Engineer: How does a small helical binder grip a site where exposed aromatic and aliphatic side chains lie among serines and charged groups? The target is the ribosomal silencing factor RsfS from Thermodesulfobium, and the binder is a 74-residue minibinder.

Target: MEKDNSRSLALEIINCIKEKQGEDVTMLSIGEKSIICDYFIIASGNSPIQVKAIADKIMERCKELGKNLFKISGYNEGLWVIIDLLDIVVHIFSPMERTYYNLEDFWKGVSVEKF

Starting binder: RFLPFFSNNPLGEIIPRFAILGREAEEQGKTAEELIEAMKEAAEEIIEEAEDEEDKRIVYEFLKEMIELIKRQQ

Folding the sequences together gives this model.
């Protein structure tokens, strides 16, 4: 029903990640198997400083779009930042954390788009 | 290794905990039942500390969905 709005926001977030040179940007269609959100967006920064910069850009863009209801975790450490945007949950990892936790494997079976 | 430090983000707390438990289960050869039990314990801890009833509900719903996912992969 509201999937088209969530997808538009997801694409805006992906653009933010790419503008800040985030890597391995992947979108999982979590809504196929879960009611908690429509999408996970998963990406990497090369360092905690870059992970924070990516998160900053995402939050700035969300505020510009009038999406002020979000929660953030892990920002100060910059190793795994989680931004909960209700319909979308964004995961920005440092490379070692992404490989170790292998979050994407937990959700194999949902549709995956790479950007 | 670690969990997000701020507890006002219930998905930001439970998702890393479940990822850690899943990694540990795989490394230690735990059964699906053992993983599910550990996930229930982690969810209960987060729910007990949550102040908002909606946060508690989100954690419960996520736990239920993860249990179903694990059972289907049996």
């Amino acid at each position: 029903m509201e999937k088209d709005n969530s997808r538009s926001l997801a694409l805006e977030i992906i653009n933010c990640i790419k503008e800040k040179q985030g890597e391995d940007v992947t979108m999982l269609s979590i809504g196929e198997k879960s009611i908690i959100c429509d999408y996970f967006i998963i990406a990497s920064g090369n360092s905690p400083i870059q992970v924070k910069a990516i998160a900053d850009k995402i939050m700035e863009r969300c505020k510009e779009l009038g999406k002020n209801l979000f929660k953030i975790s892990g920002y100060n450490e910059g190793l795994w930042v989680i931004i909960d945007l209700l319909d979308i949950v964004v995961h920005i990892f440092s490379p070692m954390e992404r490989t170790y936790y292998n979050l994407e494997d937990f959700w194999k079976g949902v549709s995956v788009e790479k950007f | 290794r670690f969990l997000p430090f701020f507890s006002n983000n219930p998905l930001g707390e439970i998702i890393p905990r479940f990822a850690i438990l899943g990694r540990e289960a795989e490394e230690q050869g735990k059964t699906a039942e053992e993983l599910i039990e550990a996930m229930k314990e982690a969810a209960e801890e987060i729910i007990e500390e949550a102040e908002d009833e909606e946060d508690k509900r989100i954690v419960y719903e996520f736990l239920k969905e993860m249990i179903e996912l694990i059972k289907r992969q049996q």

Analyst: It has to cover the oily surface while giving polar groups partners. The binder's first helix lies on the target's Trp80 and Tyr101, its third covers Ile35, Ile36 and Trp107, and a loop reaches Lys71 and Ser73. All structures and outcomes here are computed, not measured.

Engineer: Each mutant is built on the incumbent, the best binder so far. Is Pro4Ala an upgrade?

Analyst: No, it's a predicted sideways move. This loop proline only grazes target Ser73 and Gly74, and alanine makes no lasting contact, so little seems to be at stake.

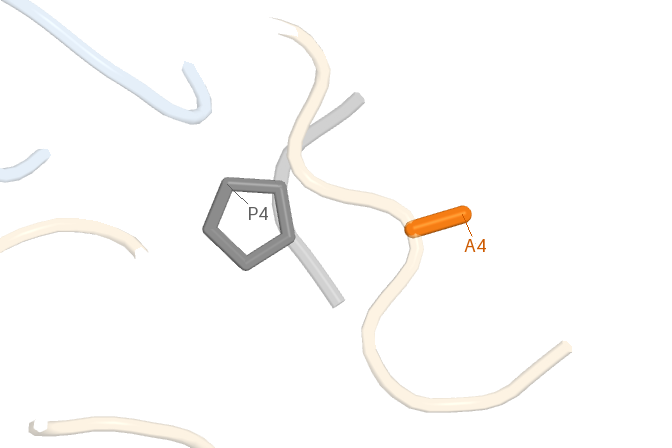
Pro4Ala, with the old binder overlaid on the new pose and no target residue near enough to draw; close-ups show old side chains gray, new ones orange and target residues blue. Only one of the repeated predictions is pictured each time, with dashes for its possible hydrogen bonds; only those that persist from model to model count as bonds in the text.

Engineer: Up, down or flat after Ile15Glu+Glu65Asp?

Analyst: Far down, with no reliable pose predicted. Ile15, in the first helix, rests on target Trp80 and His91. Glu65, in the third, hydrogen-bonds to target Ser34 and the Ile35 backbone. Burying a carboxylate at 15 is probably costly, but this pair cannot assign blame.

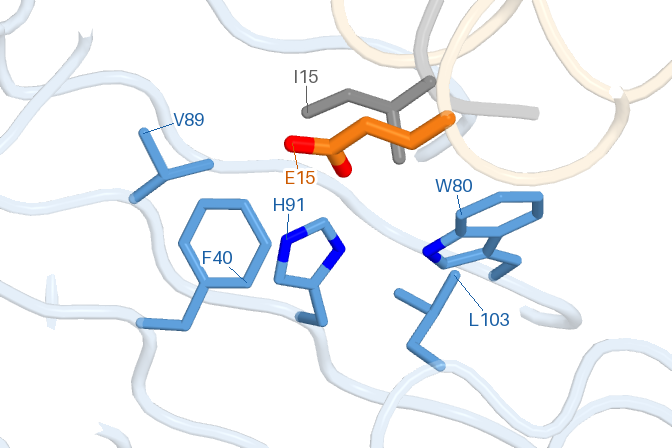
Ile15Glu beside target Phe40, Trp80, Val89, His91 and Leu103.

Engineer: With Ile15Thr alone, would binding suffer?

Analyst: Yes, predicted binding suffers badly, again without a credible pose. Threonine is branched like isoleucine, but smaller and polar. Both replacements suggest that target Trp80 and His91 need a substantial hydrocarbon against them.

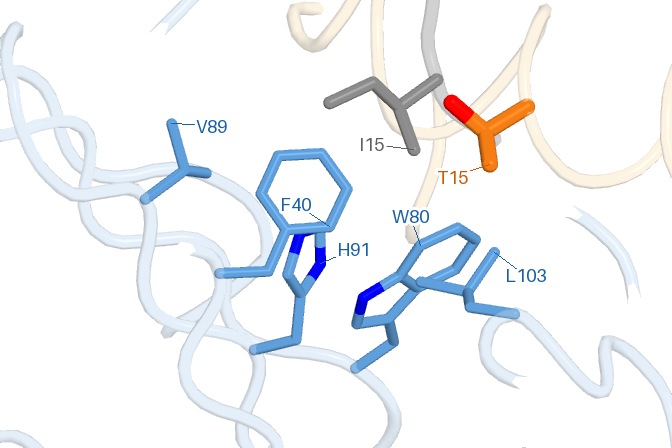
Ile15Thr beside target Phe40, Trp80, Val89, His91 and Leu103.

Engineer: Can Asn9Tyr+Glu65Asp out-bind the incumbent?

Analyst: No, the prediction is a tie. In the loop, Tyr9 gives up asparagine's hydrogen bond to target Ser73, keeps touching Lys71 and reaches Asp84. Asp65 holds target Ser34 but loses the Ile35 backbone. Binder Asp55 loses its salt bridge to target Lys71, while binder Gln73 meets target Lys108. Gains may offset losses, and the tolerance of Asp65 points to Ile15Glu in the earlier pair.

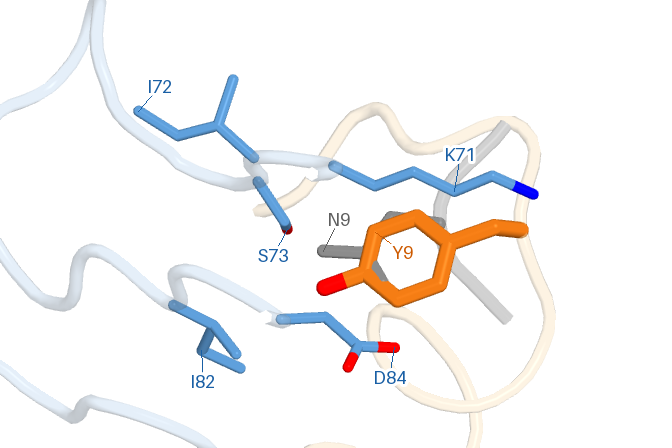
Asn9Tyr beside target Lys71, Ile72, Ser73, Ile82 and Asp84.

Engineer: Is Met39Arg an upgrade?

Analyst: No, it's a large predicted downgrade, with the pose left uncertain. Met39, in the second helix, has no steady target contact, so the interface doesn't explain this. A charge here might disrupt the binder's own core.

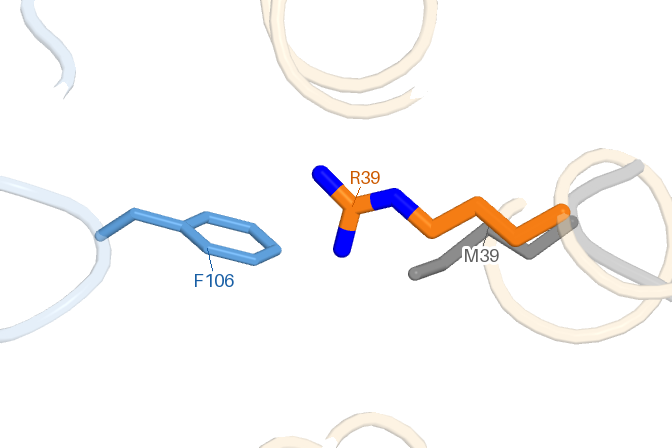
Met39Arg, overlaid on the earlier design's pose, near target Phe106.

Engineer: Which way does binding go after Phe6Asn?

Analyst: Flat, as modelled. Phe6, in the loop, has no persistent contact, whereas asparagine hydrogen-bonds to the target's Ile72 backbone and touches Ser73. An exposed hydrogen bond may merely replace one with water.

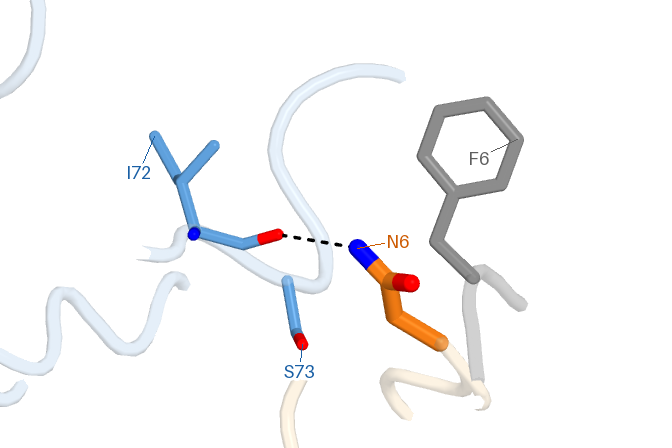
Phe6Asn beside target Ile72 and Ser73.

Engineer: Would Ile20Glu hurt binding?

Analyst: No, predicted binding actually improves, and this mutant becomes the incumbent. Both side chains lie against target Tyr101 from the first helix, so that contact doesn't explain the gain. Perhaps glutamate's methylenes preserve the packing while its charge faces water.

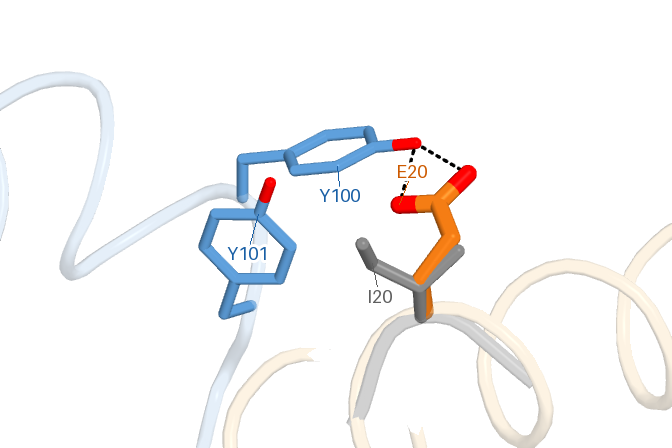
Ile20Glu beside target Tyr100 and Tyr101.

Engineer: Can Glu26Lys beat that design?

Analyst: No, it falls far short in the prediction, and no dependable pose emerges. Glu26, in the first helix, makes no regular target contact. The charge reversal might upset the binder's own electrostatics, but that is conjecture.

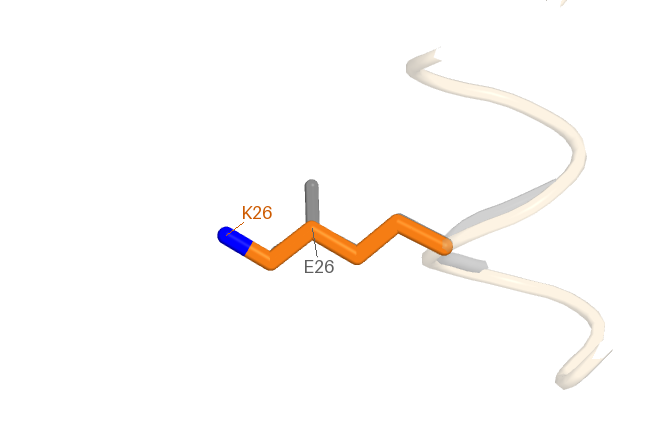
Glu26Lys, overlaid on the earlier design's pose, with no target residue near enough to draw.

Engineer: Does Leu11Ile+Glu61Gln count as an upgrade?

Analyst: No, it's a predicted downgrade. Ile11, in the first helix, keeps target Ile36 and adds Asp84, while Gln61, in the third, stays on Ile35. Binder Asn8, Ile15 and Glu27 gain contacts too. However, binder Asn9 loses two it has in the incumbent: packing on target Ile72 and a hydrogen bond to the Ile82 backbone. That loss may outweigh the gains, though neither mutation is isolated.

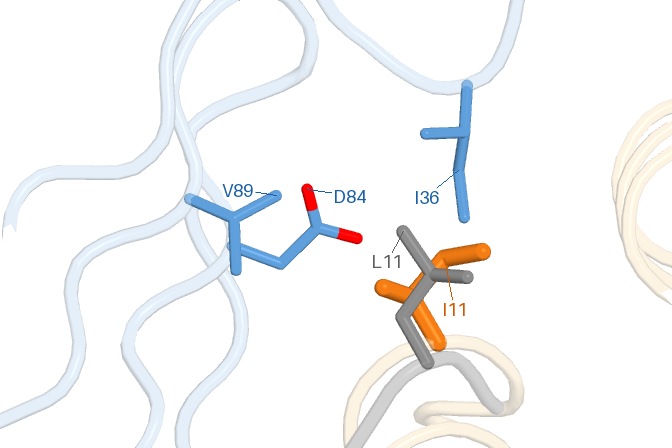
Leu11Ile beside target Ile36, Asp84 and Val89.

Engineer: Up, down or flat for Asn9Phe?

Analyst: Down, by the prediction. The ring spreads over target Lys71, Ile72, Ser73, Ile82 and Asp84, but cannot replace asparagine's hydrogen bonds to Ser73 and the Ile82 backbone. Binder Asp55 also loses its salt bridge. Broader packing apparently doesn't fully repay those losses.

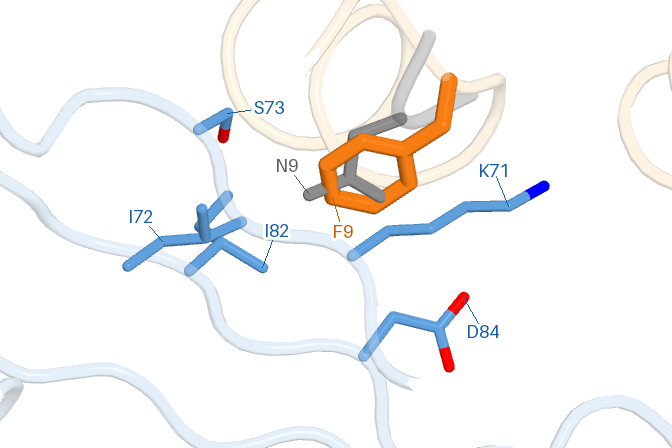
Asn9Phe beside target Lys71, Ile72, Ser73, Ile82 and Asp84.

Engineer: Would binding suffer with Asn9Gln?

Analyst: Yes, it is predicted to suffer greatly. Glutamine keeps the amide but loses both hydrogen bonds, lying instead against target Lys71, Asp84 and Leu86. The extra methylene probably misplaces the amide, with no ring to compensate through packing.

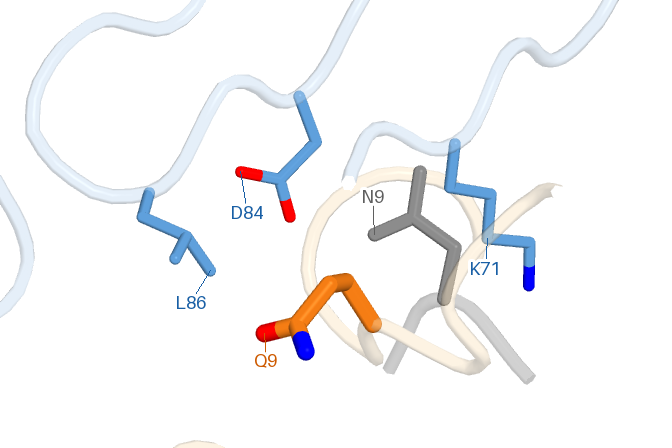
Asn9Gln, with the old binder overlaid on the new pose, beside target Lys71, Asp84 and Leu86.

Engineer: Can Ala19Trp outdo the incumbent?

Analyst: No, it is computed to fall far short, with no trustworthy pose. Ala19, in the first helix, sits against target Trp80 and Tyr101. A methyl fits there, and an indole probably forces the surfaces apart.

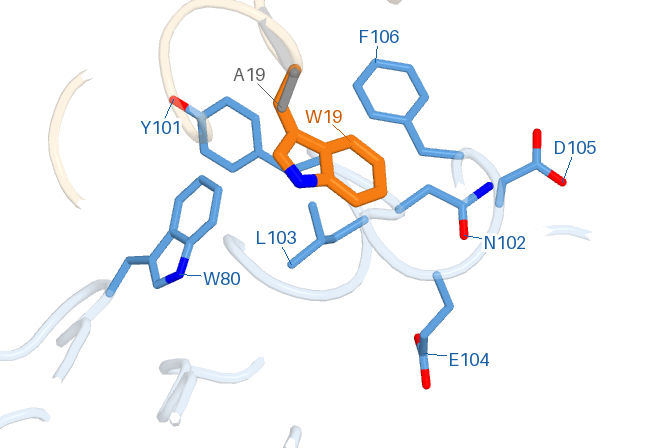
Ala19Trp, overlaid on the earlier design's pose, beside target Trp80 and the stretch from Tyr101 to Phe106.

Engineer: Is Glu65Arg an upgrade?

Analyst: No, it's a steep predicted downgrade, and the placement becomes unreliable. Glutamate and aspartate both hydrogen-bond to target Ser34. Arginine is longer, positive and a donor, so it probably cannot take over a carboxylate's accepting role.

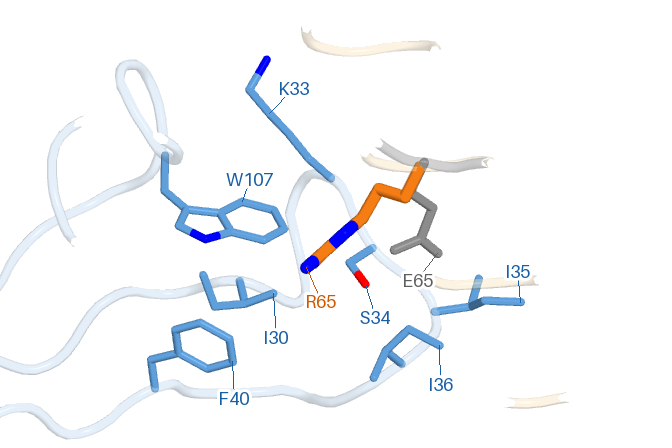
Glu65Arg, overlaid on the earlier design's pose, beside target Lys33, Ser34, Ile35, Ile36 and neighbours.

Engineer: Where does binding go after Leu11Phe+Ala19Val?

Analyst: Sharply down, with no convincing pose predicted. Leu11 rests on target Ile36, and Ala19 on Trp80 and Tyr101. Both replacements add bulk, so crowding is plausible, but either could be responsible.

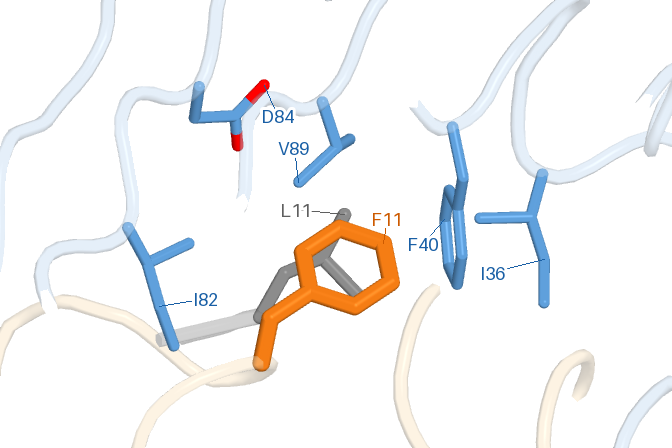
Leu11Phe beside target Ile36, Phe40, Ile82, Asp84 and Val89.

Engineer: Would Pro16Met+Arg23Val cost any binding?

Analyst: No, predicted binding improves greatly, making this the incumbent, with Glu20 retained. In the first helix, Met16 keeps proline's contacts with target Trp80 and Ile82 and adds Ser73. Val23 stays on target Tyr100 and Tyr101, despite losing arginine's hydrogen bond to the Tyr100 backbone. Binder Phe6, Leu11 and Ile15 gain target Ile72, Asp84 and Phe40, respectively. Removing proline may let the helix settle closer, but the two mutations share the credit.

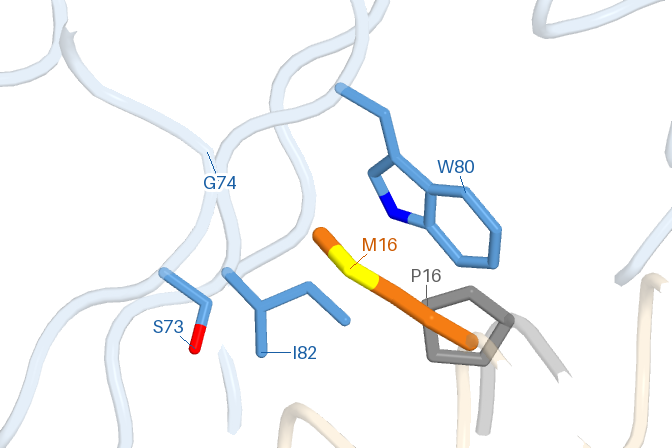
Pro16Met beside target Ser73, Gly74, Trp80 and Ile82.

Engineer: Can Asn9Tyr+Ile58Arg out-bind it?

Analyst: No, it falls far short as modelled. In the third helix, Arg58 keeps isoleucine's contact with target Ile36, adding hydrogen bonds to the Ile36 and Leu86 backbones and a salt bridge to Asp84. But Tyr9 forfeits both of asparagine's hydrogen bonds, and binder Leu11 loses target Asp84. Tyrosine was tolerated in another pairing, so the cause is unresolved; the new polar bonds may not repay burying a charge.

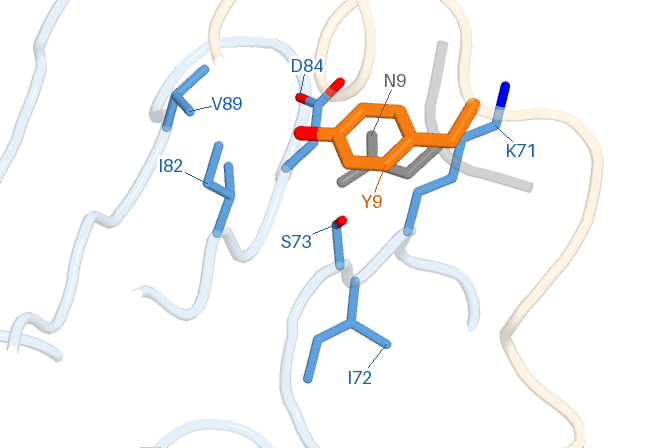
Asn9Tyr beside target Lys71, Ile72, Ser73, Ile82, Asp84 and Val89.

Engineer: Is Gly12Ala+Glu68Arg an upgrade?

Analyst: No, it's a large predicted downgrade. Gly12, in the first helix, only brushes target Ser73 and Ile82, whereas alanine presses on Ile82. Binder Phe6 and Asn9 lose target Ile72, and Asn9 loses its bond to the Ile82 backbone. Position 68, in the third helix, has no steady contact either way, though binder Leu69 gains target Trp107 and binder Arg72 nears the like-charged target Lys33. A displaced loop or repulsion could each contribute.

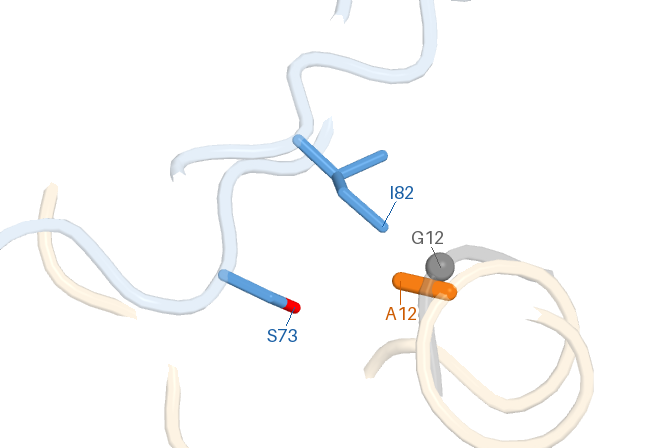
Gly12Ala beside target Ser73 and Ile82.

Engineer: Which design is best overall?

Analyst: The one carrying Pro16Met+Ile20Glu+Arg23Val. Its predicted binding is far better than the starting binder's, and its interface is modelled with confidence.

Final binder: RFLPFFSNNPLGEIIMRFAELGVEAEEQGKTAEELIEAMKEAAEEIIEEAEDEEDKRIVYEFLKEMIELIKRQQ

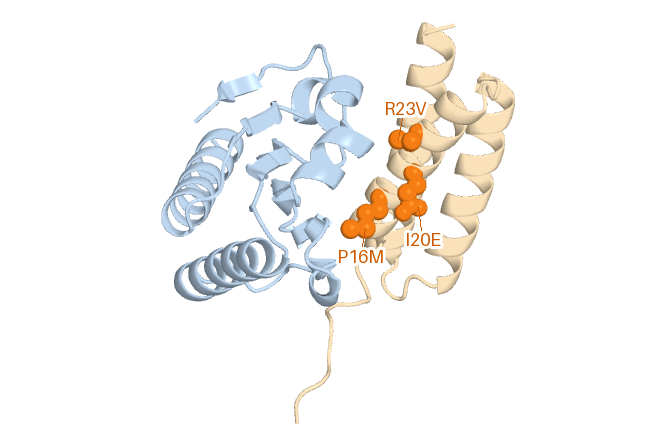
The final complex, with the target pale blue, the binder pale orange and side chains that differ from the start as orange spheres.

Engineer: What does this target want from a binder?

Analyst: The predictions favor a closely fitted, mostly nonpolar first helix. That means Ile15 on target Phe40, Trp80, Ile82 and His91, a small Ala19 against Trp80 and Tyr101, and Met16 together with Val23. Glu20 suits the edge of target Tyr101. Leu11 and Gly12 are safest kept, although they were changed only in pairs.

In the loop, they favor Asn9, bonded to target Ser73 and the Ile82 backbone. In the third helix, they favor a carboxylate at 65 for target Ser34. The best model also pairs Asp55 with target Lys71, sets Ile58 and Phe62 on Ile36, and covers Phe106 and Trp107 with Met66, though these were never varied alone.

They disfavor polar residues at 15, bulk at 19, glutamine or phenylalanine at 9, and positive charge at 65, or even at 26 and 39, which make no steady contact with the target.